Interviewer: The target is a DUF2499 domain-containing protein from Prochlorococcus.

Target sequence: MHELSFGTWLIHISSVIEWIFSIFIIYKISTFKNFNIYYWLSLAMIPNLIGAMCAITWHIFDNQTALYGLVTLQGIFTFIGNSTLAIAAFAIYKYEESYL

Starting minibinder: SKRELKETVNGAVQIRIEALEMVKANVAKAEREARSGSPAALRRLRQARAELRDGEFDVSKAIVLGAMVHHVLDRE

Computed backbone of the complex, before any changes:
């Protein structure tokens, strides 16, 4: 069995930290007047955070034997998260287009 | 401060880009070892390639995430 590389660990850990930090920032900005659309963006980012947390959690609990299953599950949440992010980005674009 | 937040986000993206290069190097090593044809080396190559795919996906998301945070901060 092959252990998870140092680079992959670094990617997973920094990814979780960045997603949490970014969601918090965007949520705080969404509380300002006329920034309510960014509240929905912060919600749309959550599936990607869940995917990142699942990836780290599954690696910790079920090492090498579940590696391919963990990649598939992470991919499913990432696909969902990319879809929700695309929807949120389009909604923000339409909001800002009307604002100009 | 907005500038400090932007710098933090940029640093996080850069860390993942640099870590991805380490993962690419690991794949290259595993490819060289797999020329022997041994089952253990082939398993290591499959795992290394899976890690690269995962890392490329993460870096792509990190770049988009960074751009989104910068956009939101610029609107503040």

Designer: Every structure and effect on binding here is computed by a prediction model, not measured.

Interviewer: What does A62L do in the binder's second helix?

Designer: It is a predicted loss, so the starting design remains the template, our best so far. A62 only grazes target E18. With leucine, the model cannot place the binder reliably, so crowding is just a guess.

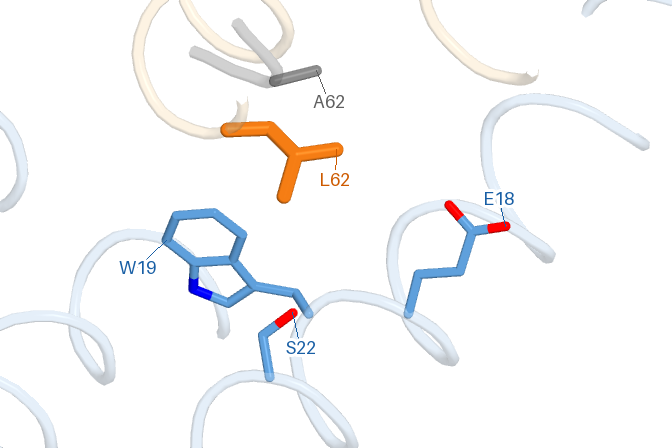
A62L with target E18, W19 and S22, showing the old side chain in gray, the new in orange and target residues in blue. Here and below, any dashes link polar atoms that lie close in one sampled model; only those that persist from model to model count as bonds in the text.

Interviewer: What about V13H/Q47V/F57T, across both helices?

Designer: Predicted binding is about unchanged, and the template stays. Binder position 13 skims target E18 either way, while 47 lets go of target L67 and 57 of target T78. Those two contacts appear dispensable, at least in this combination.

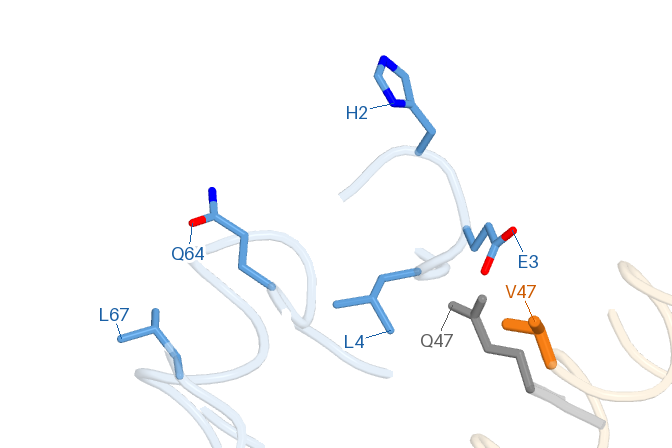
Q47V with target H2, E3, L4, Q64 and L67.

Interviewer: And A12L, in the first helix?

Designer: That is a large predicted gain, and the mutant becomes the template. Alanine rests against target E18, and leucine also reaches target I17. The longer side chain probably buries more of that helix's surface, outweighing small contact losses elsewhere.

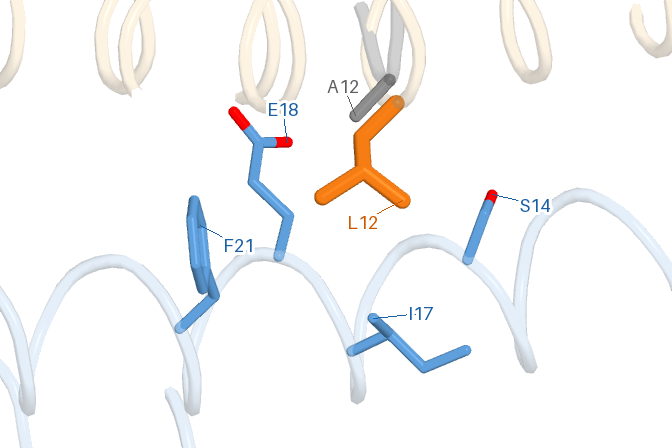
A12L with target S14, I17, E18 and F21.

Interviewer: How does D58F fare in the second helix?

Designer: Predicted binding is sharply reduced, so the template keeps D58. Aspartate touches target I11 and hydrogen-bonds to target S15. Phenylalanine trades that bond for contact with target H12, and binder L12 loses target I17. The ring may fit poorly among this template's side chains.

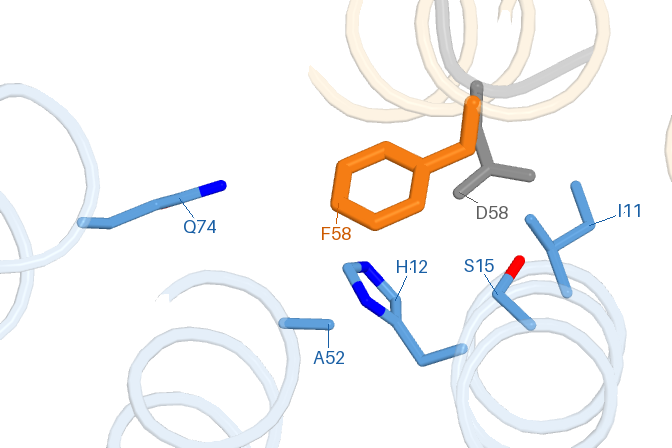
D58F with target I11, H12, S15, A52 and Q74.

Interviewer: What happens with R75E, at the end of that helix?

Designer: The mutant is less likely to bind, by the model, and is dropped. Arginine forms a salt bridge with target E96. Glutamate gains a backbone hydrogen bond with target K33 but puts a negative charge beside E96, which probably repels it.

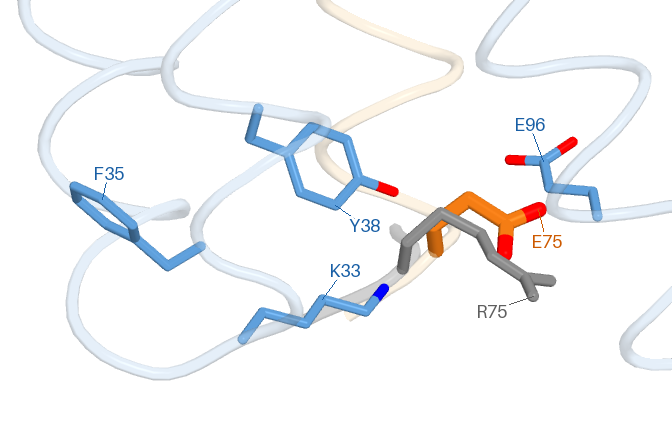
R75E with target K33, F35, Y38 and E96.

Interviewer: And R16Q/D54E, one replacement in each helix?

Designer: Predicted binding is improved, and both enter the template. Binder Q16 stays against target S14 and S15, exchanging arginine's salt bridge with target E18 for a hydrogen bond. Binder D54 hardly reaches target H12, whereas the longer glutamate hydrogen-bonds to target H12 and H59. That reach may help, but this mutant cannot separate the two replacements.

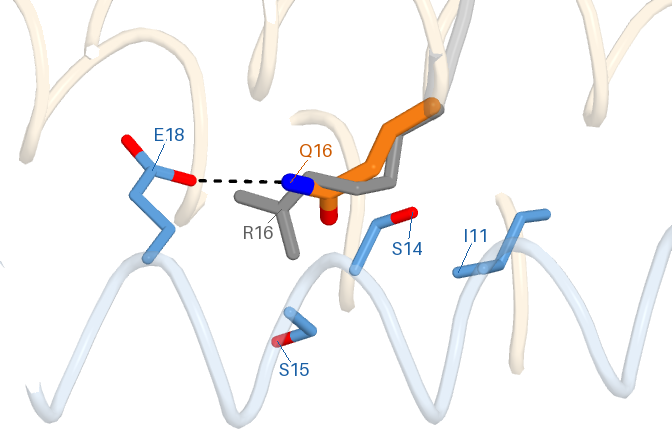
R16Q with target I11, S14, S15 and E18.

Interviewer: What does V23H/E51Y/M68H give?

Designer: A large predicted loss, so none is kept. In the template, first-helix V23 lies against target G7 and T8. On the second helix, E51 hydrogen-bonds to target S5 and T8, and M68 meets target L41 and M45. The mutant has no trustworthy placement, so its contacts cannot explain the loss.

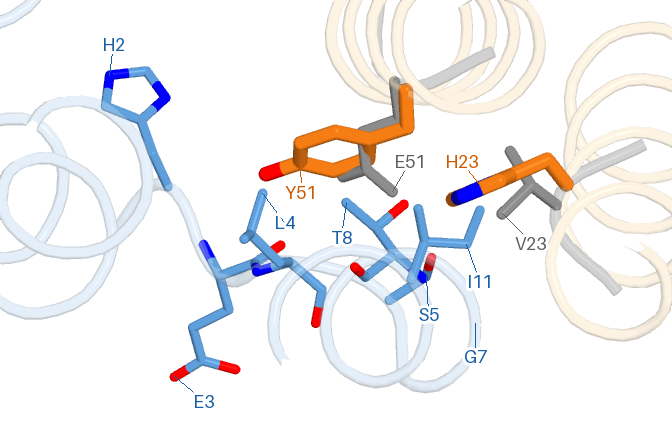
E51Y and V23H laid onto the template's pose, with target H2, E3, L4, S5, G7, T8 and I11.

Interviewer: How about E51Y/D58L, both in the second helix?

Designer: The pair is predicted to diminish binding greatly and is discarded. Binder Y51 keeps a hydrogen bond to target T8 but loses those to target S5, and position 58 moves from target I11 to S14, S15 and E18. The whole binder shifts, taking its L5 and V9 off target F21. Either replacement could be responsible.

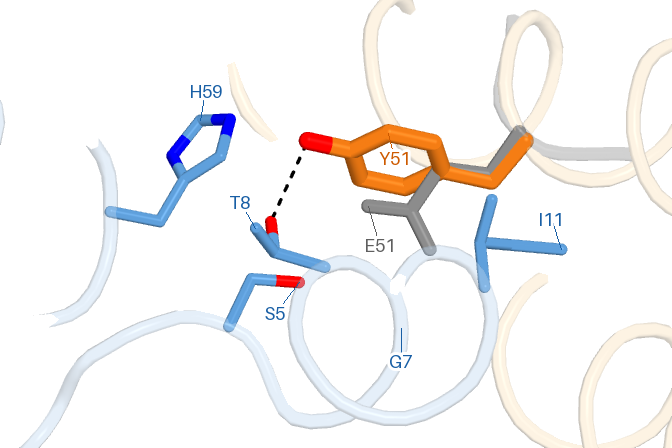
E51Y with target S5, G7, T8, I11 and H59, the old binder laid onto the new pose.

Interviewer: And M22H/E51F?

Designer: This mutant is far less likely to bind, by the model, so the template stands. First-helix M22 covers target F6 and G7, while histidine only brushes G7. Binder F51 touches target L4, T8 and H59 but cannot make glutamate's hydrogen bonds. Lost packing and an awkward ring are both plausible causes.

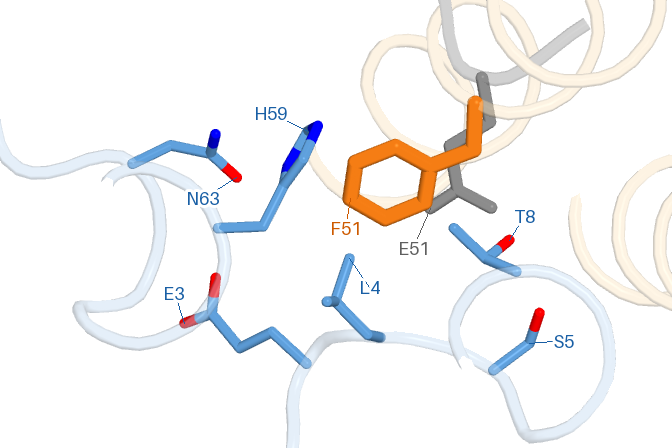
E51F with target E3, L4, S5, T8, H59 and N63.

Interviewer: What does A19L do in the first helix?

Designer: Predicted binding falls steeply, and alanine stays. It nestles against target G7, L10 and I11. Leucine loses G7, and binder I15 comes off target L10. Glycine lets helices approach closely, so a large side chain opposite it may wedge them apart.

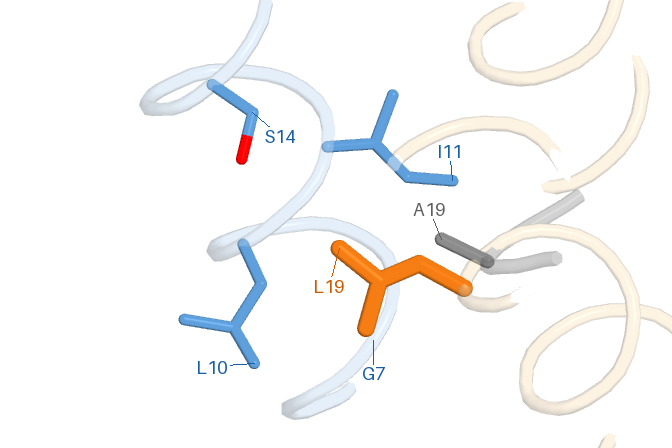
A19L with target G7, L10, I11 and S14.

Interviewer: And L5V/T8V, near the start of that helix?

Designer: There is no real predicted change, so neither is adopted. Both valines keep contact with target F21, and binder V5 still reaches target I25. This hydrophobic patch seems to accept different shapes.

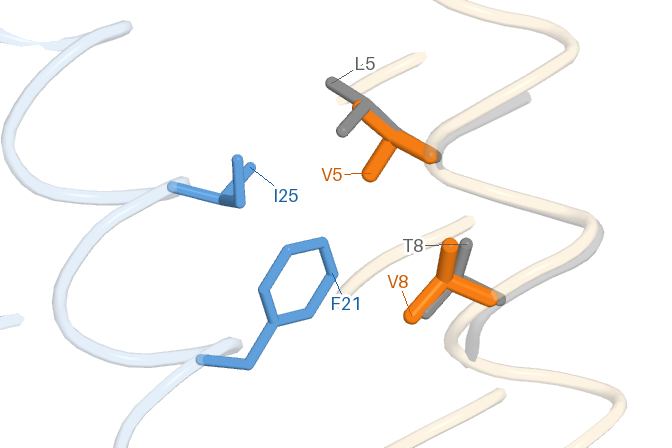
L5V and T8V with target F21 and I25.

Interviewer: What about Q47K/K61Y/H71N, along the second helix?

Designer: Predicted binding holds about level, and the template is retained. Binder K47 turns a glancing contact with target E3 into a hydrogen bond to its backbone. Binder Y61 swaps a bond to target N48 for one to N82 and leans on target W19, while position 71 loses its bond to target E96. These changes may cancel, or each may matter little.

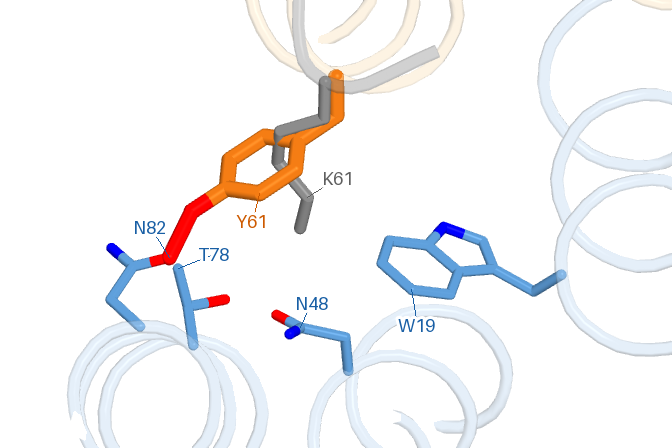
K61Y with target W19, N48, T78 and N82.

Interviewer: How does E51N do alone?

Designer: It leaves predicted binding essentially unchanged, and E51 stays. The shorter asparagine gives up the hydrogen bonds to target S5 and T8, only skimming them. Those bonds thus look optional, and the earlier losses more likely reflect aromatic bulk or the accompanying replacements.

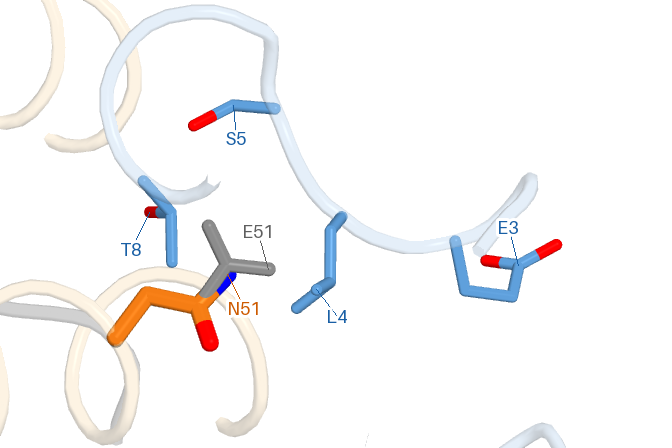
E51N with target E3, L4, S5 and T8.

Interviewer: And T8L, in the binder's first helix?

Designer: The prediction is neutral, so threonine remains. Leucine sits against target F21, as threonine and valine do, and finds no new partner.

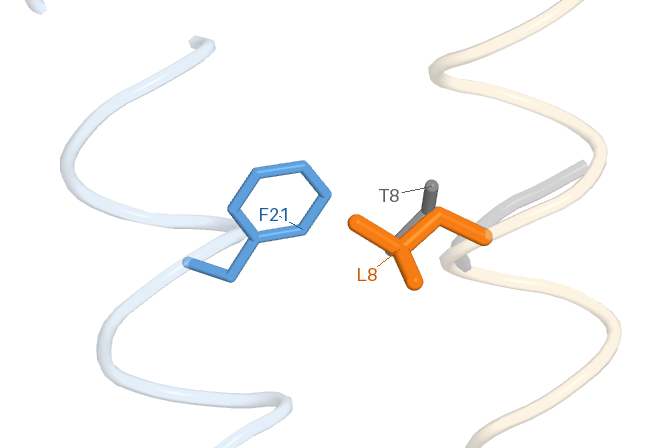
T8L with target F21.

Interviewer: What does L5P do, one turn earlier?

Designer: It is predicted to boost binding and joins the template. Proline touches target F21 and I25 just as leucine does, so the contacts do not explain the gain. In general, helices tolerate proline best near their start.

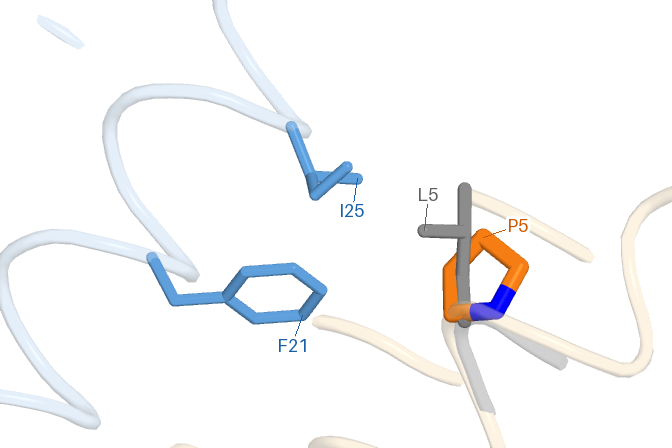
L5P with target F21 and I25.

Interviewer: And E54L, in the second helix?

Designer: Predicted binding is reduced, so glutamate is kept. Leucine cannot hydrogen-bond to target H12 and H59 and makes no lasting contact instead. Binder K61 also loses its bond to target N48. The histidines seem to favor a polar partner long enough to reach them.

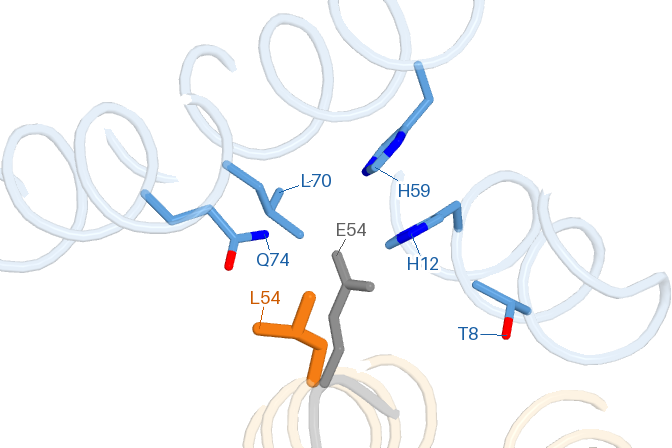
E54L with target T8, H12, H59, L70 and Q74.

Interviewer: What about D58F/K61G/L65I, on the same helix?

Designer: Together they give a predicted gain and are carried forward. Binder F58 extends beyond target I11 to H12, A52 and A55. Binder G61 gives up lysine's bond to target N48, and I65 keeps target W19 while exchanging E18 and S22 for M45. Since D58F alone is a large predicted loss, removing lysine may make room for the ring. The template has also changed since then, so that remains an inference.

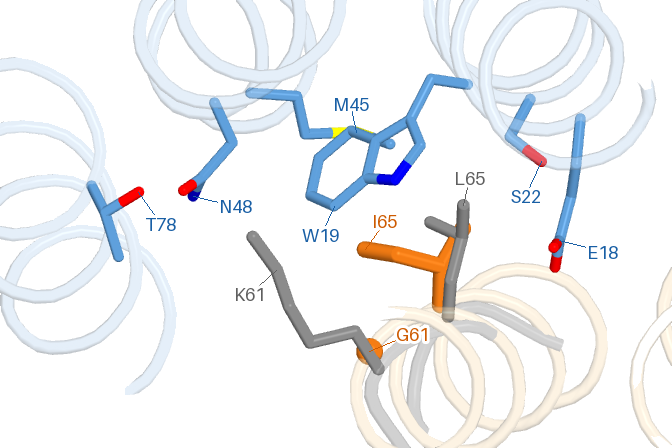
L65I and K61G with target E18, W19, S22, M45, N48 and T78.

Interviewer: And A19G, in the first helix?

Designer: Predicted binding is much the same, so alanine stays. Glycine has only faint contact with target G7, L10 and I11, but binder Q16 picks up I11 and binder M22 picks up L10. Neighbors can apparently make up for a smaller residue here.

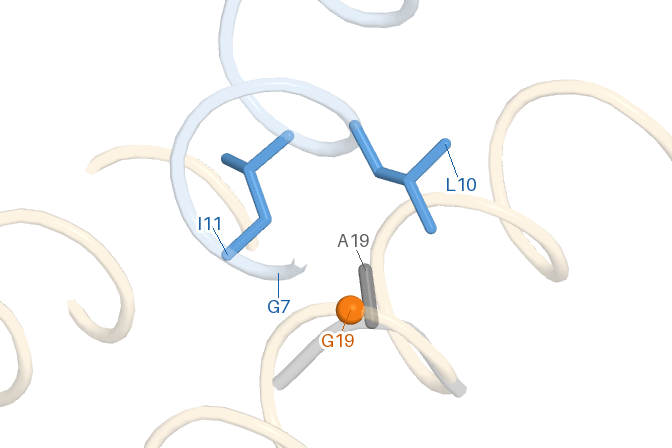
A19G with target G7, L10 and I11.

Interviewer: Which design ranks best overall?

Designer: The one carrying L5P/A12L/R16Q/D54E/D58F/K61G/L65I. Its predicted binding is far better than the start's, and its interface is modelled with confidence.

Final sequence: SKREPKETVNGLVQIQIEALEMVKANVAKAEREARSGSPAALRRLRQARAELREGEFFVSGAIVIGAMVHHVLDRE

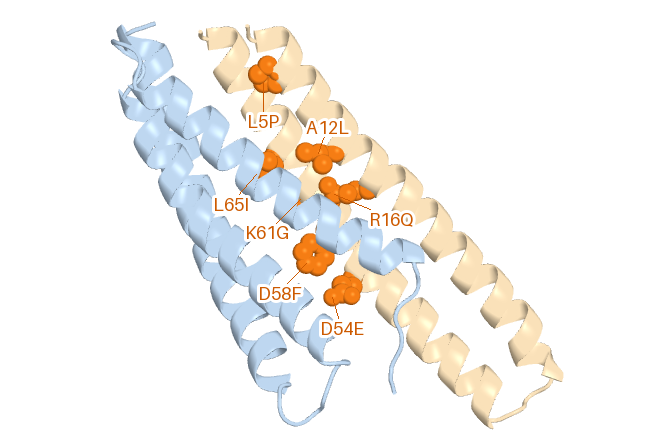
The final complex, with the target pale blue, the binder pale orange and side chains that differ from the start as orange spheres.

Interviewer: So what does this target want from a binder?

Designer: On the binder's first helix, the predictions favor leucine at 12, reaching target I17, and a small residue at 19, opposite target G7. Proline is preferred at 5 for unclear reasons, while 8 accepts several side chains against target F21.

Glutamine at binder 16 and glutamate at 54 are favored as a pair, hydrogen-bonding to target E18 and to target H12 and H59 respectively. Phenylalanine at binder 58 suits the surface around target I11, A52 and A55, but is favored only in the mutant that also has G61 and I65.

The predictions argue against bulk at binder 19, leucine at 54 or 62, and a negative charge at 75 beside target E96. Aromatic residues at binder 51 are also suspect, although they appear only alongside other replacements.